Side-chain requirements of a minibinder against a cyanobacterial autotransporter

The target, an autotransporter protein from Oscillatoriophycideae or possibly one domain of it, had the sequence: MVSNLFDLGKVPLVQGTGREAALNHFTTEHRDLLFTRINHLQTTFGSQVKIMTLDFWDSFNQLQANPARFGFSNVTEPCLVTNPVVSVCSDPDSYFFWDQLHPSTAGQRAIAAVAQSSLQSTPEPATGGAIFFVSALAFIGRMIRKNP

The starting design, a 75-residue minibinder with three helices, had the sequence: MPFDPEEYKRRARAILRAFLEDPSVTDEEFDRAIAELNADFLRQNPTGPEADAVKQLMADIMKDAMREVFDELYA

Folding the sequences together gives this model.
Amino acid sequence: MVSNLFDLGKVPLVQGTGREAALNHFTTEHRDLLFTRINHLQTTFGSQVKIMTLDFWDSFNQLQANPARFGFSNVTEPCLVTNPVVSVCSDPDSYFFWDQLHPSTAGQRAIAAVAQSSLQSTPEPATGGAIFFVSALAFIGRMIRKNP
Amino acid sequence: MPFDPEEYKRRARAILRAFLEDPSVTDEEFDRAIAELNADFLRQNPTGPEADAVKQLMADIMKDAMREVFDELYA
């Protein structure tokens, strides 16, 4: 199973710094590279192997497009503010970001749930039909060993 | 030369820290530095399926490096 980054251009720490576009581009480019590699490997091995991905970038974008659907009233600002004075938002469970960088526990659970539902939409193969959850690193490492 | 993930990560972290700490570094300079780093390490490695594995490992290391640098600068 392989995962990407969510859009770092949208974390509270980055807002107002002028780095928003560069970090959006960095994480978008990383996502595009990952999917290009996975598609290439999937074509090489055909339908006998299913490579599973966790798309945190898309999951965050879905969450931001409709925050209330996922239980959030705020997906842009931190619940905990430490400068100039310490404050905590009135409803931490409705905030995606705990602080200027880190998702809250509720935020992390929501991202994981959205990403995992994409995996669960893939039907199991029939006979020999256990779904093989193979991390891309383990799979790629086996390719290197077999191909000296 | 085999791919050295520790050296790649060290260089990746240096580029990321310079970009995030120094406001005079432009977006184009940052993009160029990342591209040059990746080109350096890809020239040292084979093409074909083995190169695909190295590229995926580089992407995973770069992801971790960015997370680590953000955590360090915010701490």

The site was largely helical. At one edge, the binder's first helix and the following loop met target Arg19. Target Phe26 touched side chains from all three helices, and the binder's third helix ran from target Arg37 and His30 across a nonpolar patch (Leu8, Leu13, Val14, Leu23 and Leu101) to His102. All structures and outcomes described here were predicted by a model, and none was checked by experiment. Each round edited the best design so far, called the reference, and was compared with it.

The first round, K63L/D71L, lowered predicted affinity. In the binder's third helix, Lys63 had hydrogen-bonded to target Ser3 and lain against Asn4, Leu5 and His30, while Asp71 had hydrogen-bonded to target His102. Leucine side chains can form neither bond, and the variant had no reliable pose. Either edit could have been responsible, and both were dropped.

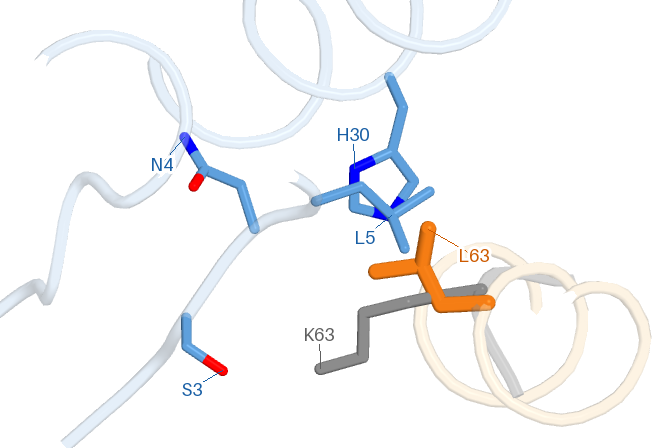
K63L laid onto the reference pose beside target Ser3, Asn4, Leu5 and His30, with the old side chain gray, the new one orange and target residues blue. Throughout, dashed lines are the polar contacts of just the one model drawn; some don't hold up in repeat predictions, and the text doesn't count them.

With D31E/R67P, computed binding went up sharply. In the second helix, Asp31 had only grazed target His25, whereas the longer glutamate hydrogen-bonded to it. In the third, Arg67 had lacked a steady partner, and proline settled against target Leu5 and Phe139. Proline usually strains a helix, but its compact nonpolar ring plausibly suited these neighbours. Binder Asp60 also took over from the Ala59 backbone in bonding to target His30, and binder Glu68 reached target Arg142. The pair formed the new reference.

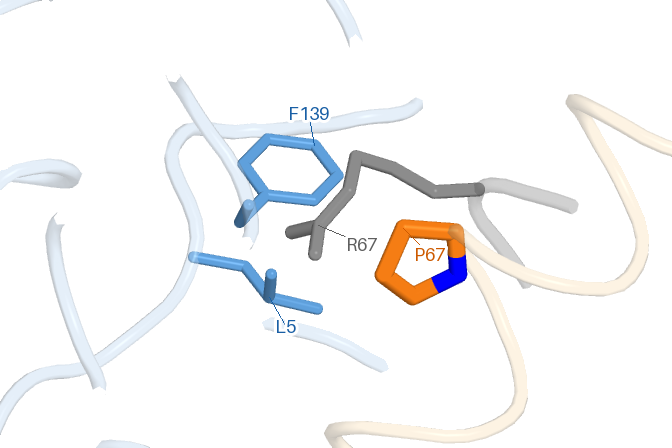
R67P with target Leu5 and Phe139.

F70Y made the design much less likely to bind, by the model. Phe70, late in the third helix, had rested on target Leu13, Val14 and Leu101, and with tyrosine no dependable pose emerged. The added hydroxyl was probably costly to bury among these nonpolar side chains.

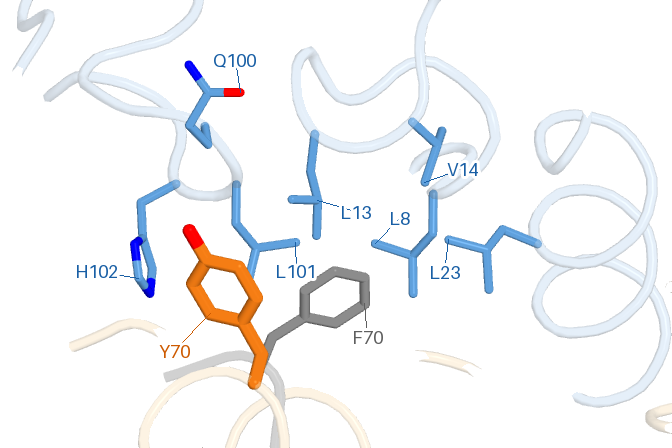
F70Y among target Leu8, Leu13, Val14, Leu23 and Leu101.

Predicted affinity also fell steeply with M66Q. One turn before Phe70, binder Met66 had nestled against target Leu8, Leu23 and Phe26. Glutamine is similar in length, yet the variant could not be placed with confidence, which suggested that this hydrophobic surface was a poor home for an amide.

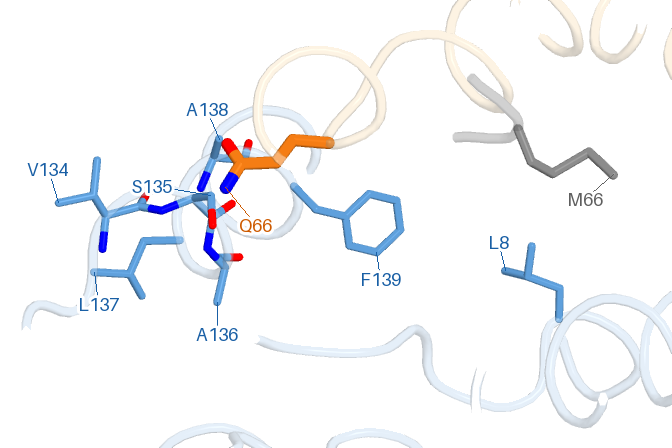
M66Q laid onto the reference pose near target Leu8 and Phe139.

D22Y/A59Y was predicted to weaken binding greatly. Binder position 22, in the loop, kept its backbone hydrogen bond to target Arg19. In the third helix, Ala59 had just brushed target His30 and Leu33, whereas tyrosine pressed on His30 and Leu34. Binder Gln56 gained a hydrogen bond to target Arg37, but Asp60 lost its bond to target His30 and Ile34 left target Phe26. The bulky ring at 59 may have displaced better interactions, although it was not tested alone.

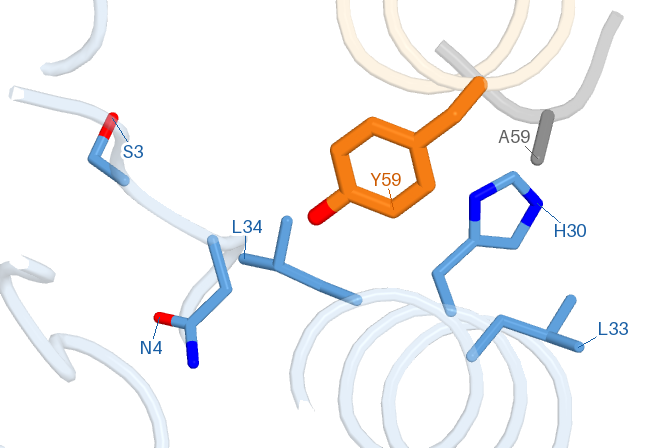
A59Y beside target His30, Leu33 and Leu34.

For L16I/F70H, predicted binding was far weaker. Leu16, in the first helix, had leaned on target Phe26, and Phe70 on the leucine-rich patch. The variant had no trustworthy pose. A polar imidazole at 70 could have suffered much as tyrosine did, but the altered branching at 16 might also have contributed.

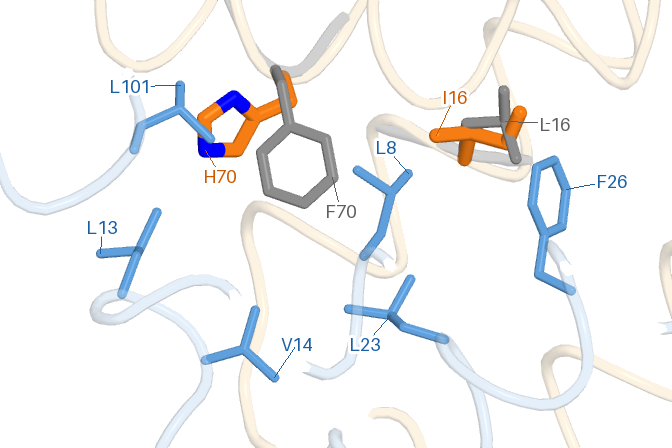
L16I/F70H laid onto the reference pose near target Leu13, Val14, Phe26 and Leu101.

D27E/F70L left predicted affinity about the same. In the second helix, Glu27 stayed against target Ala22 but exchanged the aspartate's salt bridge with Arg19 for a hydrogen bond to His25. Leu70 kept target Leu101 and touched Leu23 in place of Leu13 and Val14. Binder Tyr74 gained contacts with target Asp99, Gln100 and His102, while binder Leu16 and Ile34 left target Phe26 and Glu31 lost its hydrogen bond. Position 70 apparently needed nonpolar character more than an aromatic ring. The reference was kept.

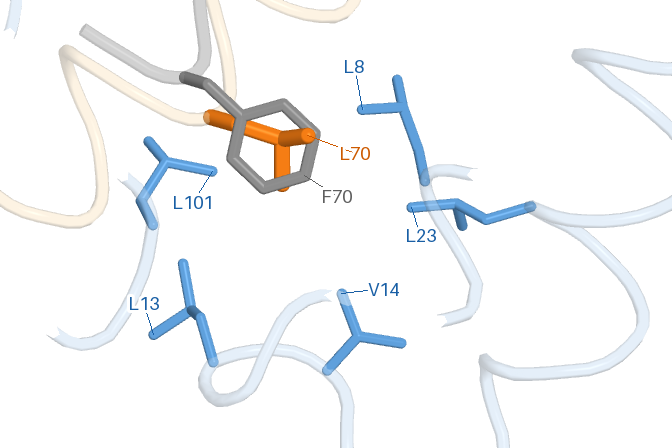
F70L among target Leu13, Val14, Leu23 and Leu101.

Computed binding went down markedly with M66Y/Y74S, for which no convincing pose was found. Tyrosine put a rigid, hydroxyl-tipped ring where flexible Met66 had fitted against target Leu8, Leu23 and Phe26. Serine removed the ring with which Tyr74, at the end of the third helix, had covered target Leu13. Either change could have spoiled the nonpolar packing.

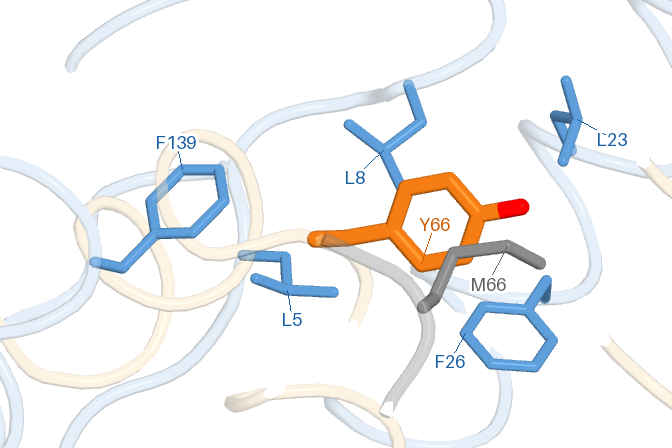
M66Y laid onto the reference pose near target Leu8, Leu23 and Phe26.

F19L caused a large fall in predicted affinity. Binder Phe19, in the first helix, had lain against target Arg19 and Ala22 and hydrogen-bonded to that arginine through its backbone. Leucine retained the backbone group but yielded no reliable pose, implicating the side chain. A flat aromatic ring may pair with arginine better than a branched aliphatic group does.

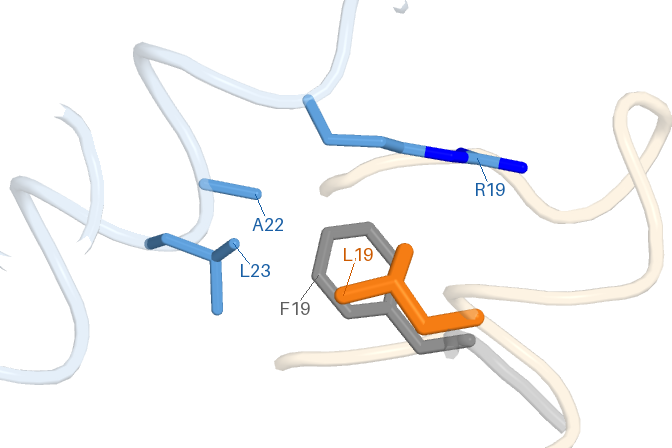
F19L beside target Arg19, Ala22 and Leu23.

The model rated T26I/M66Q far less likely to bind. Thr26, in the binder's loop, had scarcely reached target Arg19, while Met66 had been lodged against target Leu8, Leu23 and Phe26. The pose was again uncertain. Since M66Q alone had produced a similar outcome, the round showed only that isoleucine at 26 did not rescue it.

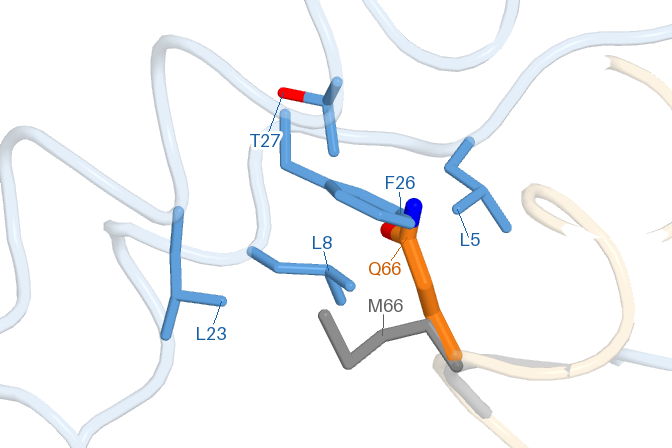
M66Q laid onto the reference pose with target Leu5, Leu8, Leu23 and Phe26.

Predicted affinity rose with K63A, which was carried forward. Alanine touched target Leu5 and His30, just as lysine had, so the contacts did not explain the gain. Lys63 had already lost its side-chain bond to target Ser3 in the second round, and its long, charged chain may have had little left to offer.

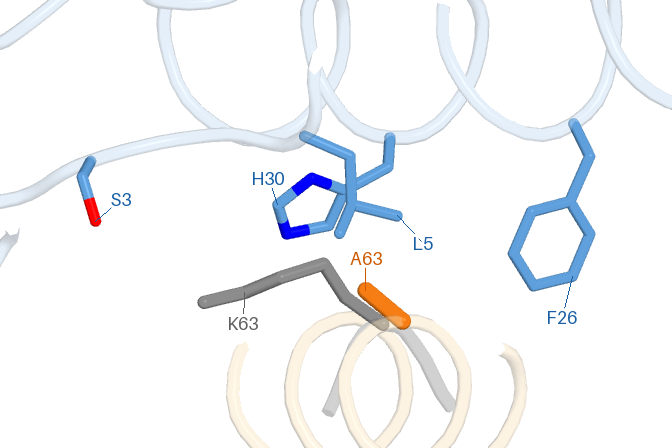
K63A near target Ser3, Leu5, Phe26 and His30.

F19Y/A59S was predicted to strengthen binding further. Binder Tyr19 preserved the backbone hydrogen bond and the packing against target Arg19, though it no longer touched Ala22. Ser59, like alanine, only skimmed target His30 and Leu33. Binder Gln56 gained target Leu33, and Met66 lost target Leu23. Both edits were conservative, keeping one side chain aromatic and the other small, and these modest shifts did not reveal which had helped. Both entered the reference.

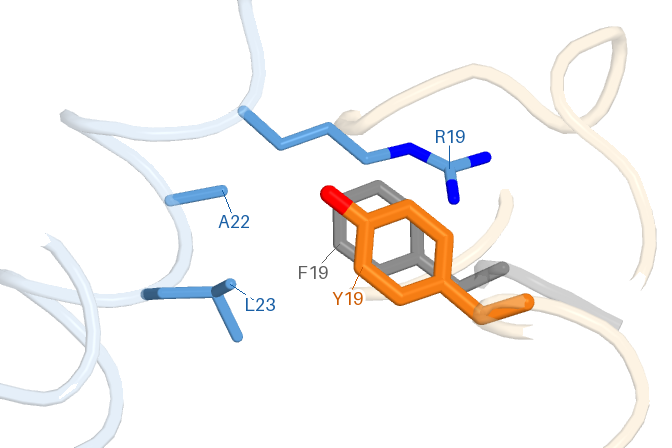
F19Y beside target Arg19, Ala22 and Leu23.

After S59L/A63V, predicted binding was much weaker. Ser59 had sat at the margin of target His30 and Leu33, and Ala63 against Leu5 and His30. With both enlarged, the model could not settle on a pose. Leucine may have crowded position 59, as tyrosine possibly had, while valine branches close to the backbone and is less suited to helices than alanine or lysine. Their effects could not be separated.

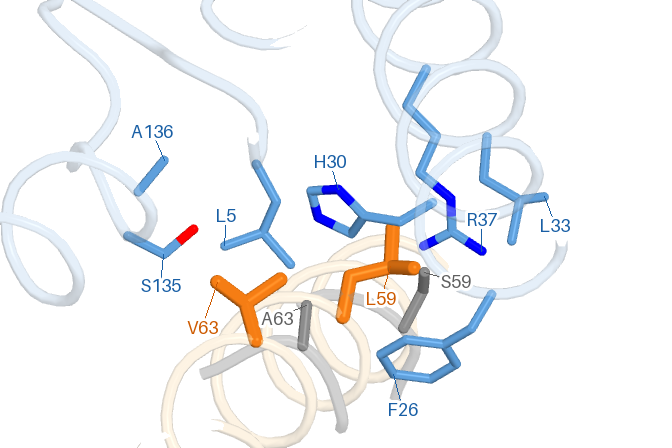
S59L/A63V near target Leu5, Phe26, His30 and Leu33.

Y19I sent computed binding down a long way. Isoleucine still touched target Arg19 and kept the backbone hydrogen bond. Binder Pro67 lost target Leu5, but other contacts appeared, including a salt bridge from binder Asp27 to target Arg19, so the contacts alone did not account for the loss. Together with F19L, the result pointed to a preference for an aromatic ring here.

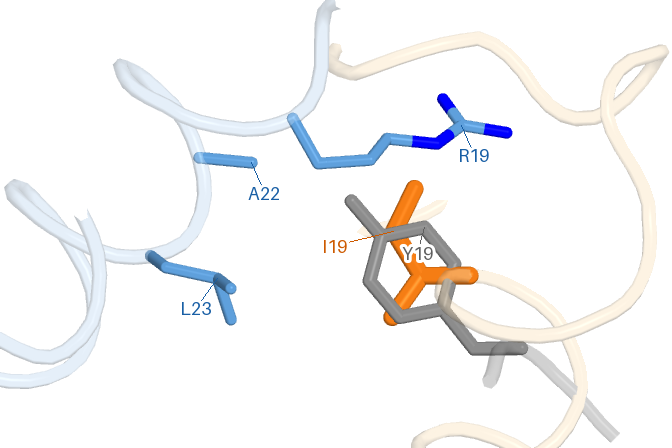
Y19I beside target Arg19, Ala22 and Leu23.

D60E/M62F made the design less likely to bind, by the model. In the third helix, Glu60 kept the hydrogen bond to target His30 and added packing against it, and Phe62 met target Phe26 as methionine had. Elsewhere, however, binder Phe30, Glu31 and Pro67 lost their contacts with target Phe26, His25 and Leu5, respectively. The larger side chains may have preserved local contacts at the expense of the wider fit.

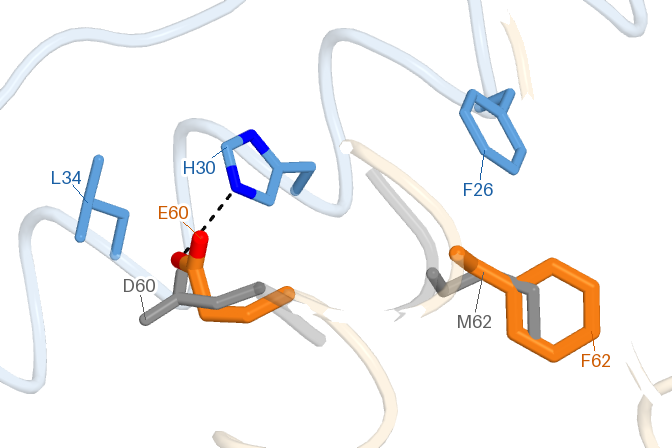
D60E/M62F with target Phe26, His30 and Leu34.

The reversion A63K made no appreciable difference to predicted binding and was not adopted. Lysine touched target Leu5 and His30 as alanine had, although binder Pro67 lost target Phe139 and Glu68 lost its salt bridge to target Arg142. The earlier advantage of alanine therefore seemed modest or dependent on the surrounding sequence.

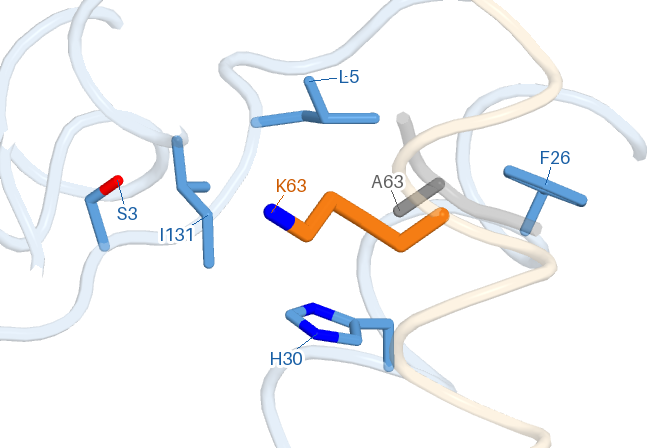
A63K near target Ser3, Leu5, Phe26 and His30.

Another reversion, P67R, was predicted to weaken binding severely. Proline had been tucked against target Leu5, Phe139 and Met143, whereas arginine retained only Leu5. The binder shifted, its Glu31 losing the hydrogen bond to target His25 and its Glu68 the packing on target Arg142. This single edit suggested that proline had supplied much of the second round's gain, through nonpolar packing or by shaping the helix.

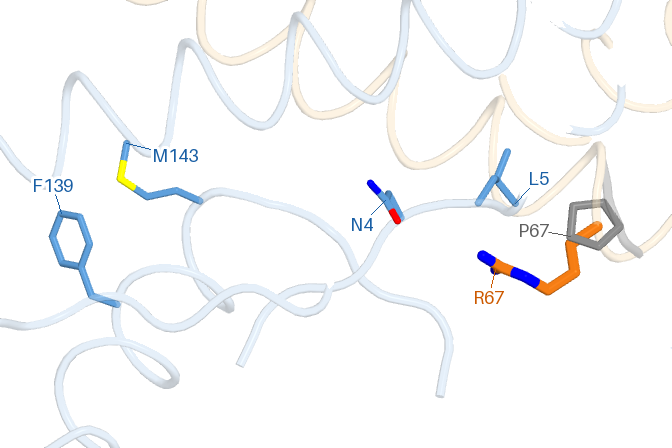
P67R among target Asn4, Leu5, Phe139 and Met143.

With K55G/E68P, predicted affinity fell heavily and no credible pose remained. Binder Lys55 had hardly met target Leu33, but Glu68 had packed against target Arg142 and formed a salt bridge with it. Beyond removing that charge, the edits put a glycine and a second consecutive proline into the third helix, either of which could have destabilized it.

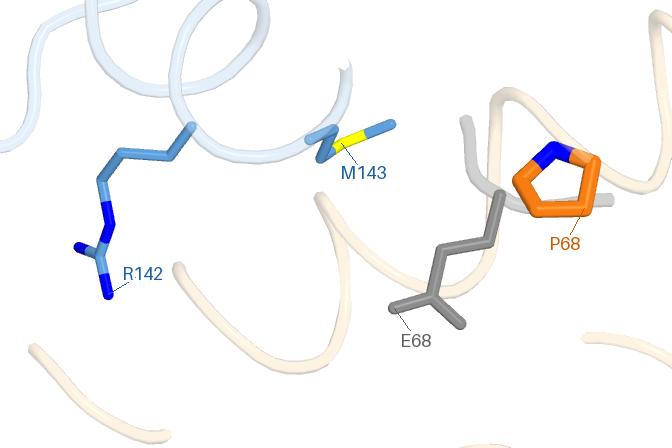
E68P beside target Arg142 and Met143.

K55F gave much weaker predicted binding and no dependable pose. Lys55 had made only glancing contact with target Leu33, so lost contacts did not explain the outcome. Because both replacements at 55 accompanied large losses, the lysine may have supported the binder's own helix or charge balance.

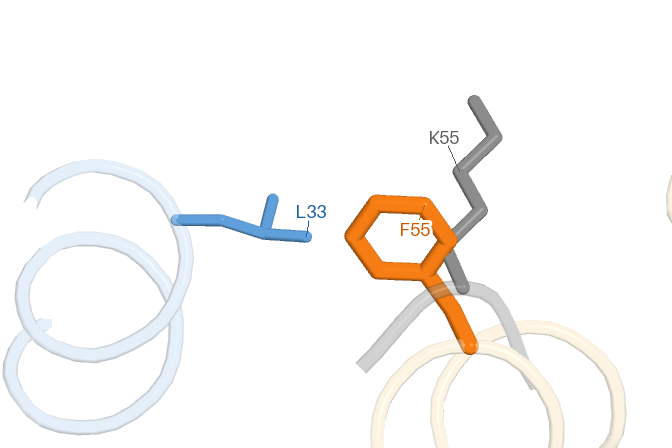
K55F laid onto the reference pose beside target Leu33.

The best design overall came from the twelfth round and carried F19Y/D31E/A59S/K63A/R67P. Its predicted binding was far stronger than that of the starting design, and its interface was modelled with confidence. Its sequence was: MPFDPEEYKRRARAILRAYLEDPSVTDEEFERAIAELNADFLRQNPTGPEADAVKQLMSDIMADAMPEVFDELYA

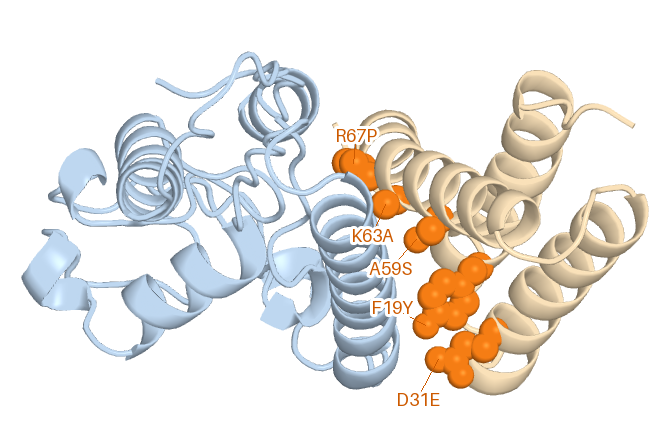
The final complex, with the target pale blue, the binder pale orange and the side chains that differ from the start as orange spheres.

For this target, the predictions favored a third helix with a nonpolar face: Met66 against target Leu8 and Phe26, Pro67 against target Leu5, Phe139 and Met143, and Phe70 against target Leu13, Val14 and Leu101. Leucine was tolerated at 70 alongside D27E. At the other edge, they favored phenylalanine or tyrosine at binder position 19, facing target Arg19. Binder Leu16, Phe30, Ile34 and Met62 gathered around target Phe26, and the acidic Glu31, Asp60, Glu68 and Asp71 paired with target His25, His30, Arg142 and Arg145, respectively, although none of these binder residues was varied alone. The best design also kept position 59 small, with alanine at 63 and lysine at 55.

The predictions argued against polar groups at binder positions 66 and 70, branched aliphatic residues at 19, arginine at 67 and phenylalanine at 55. Less certainly, because the edits came in pairs, they disfavored bulk at 59, branched side chains at 63, and further glycine or proline in the third helix.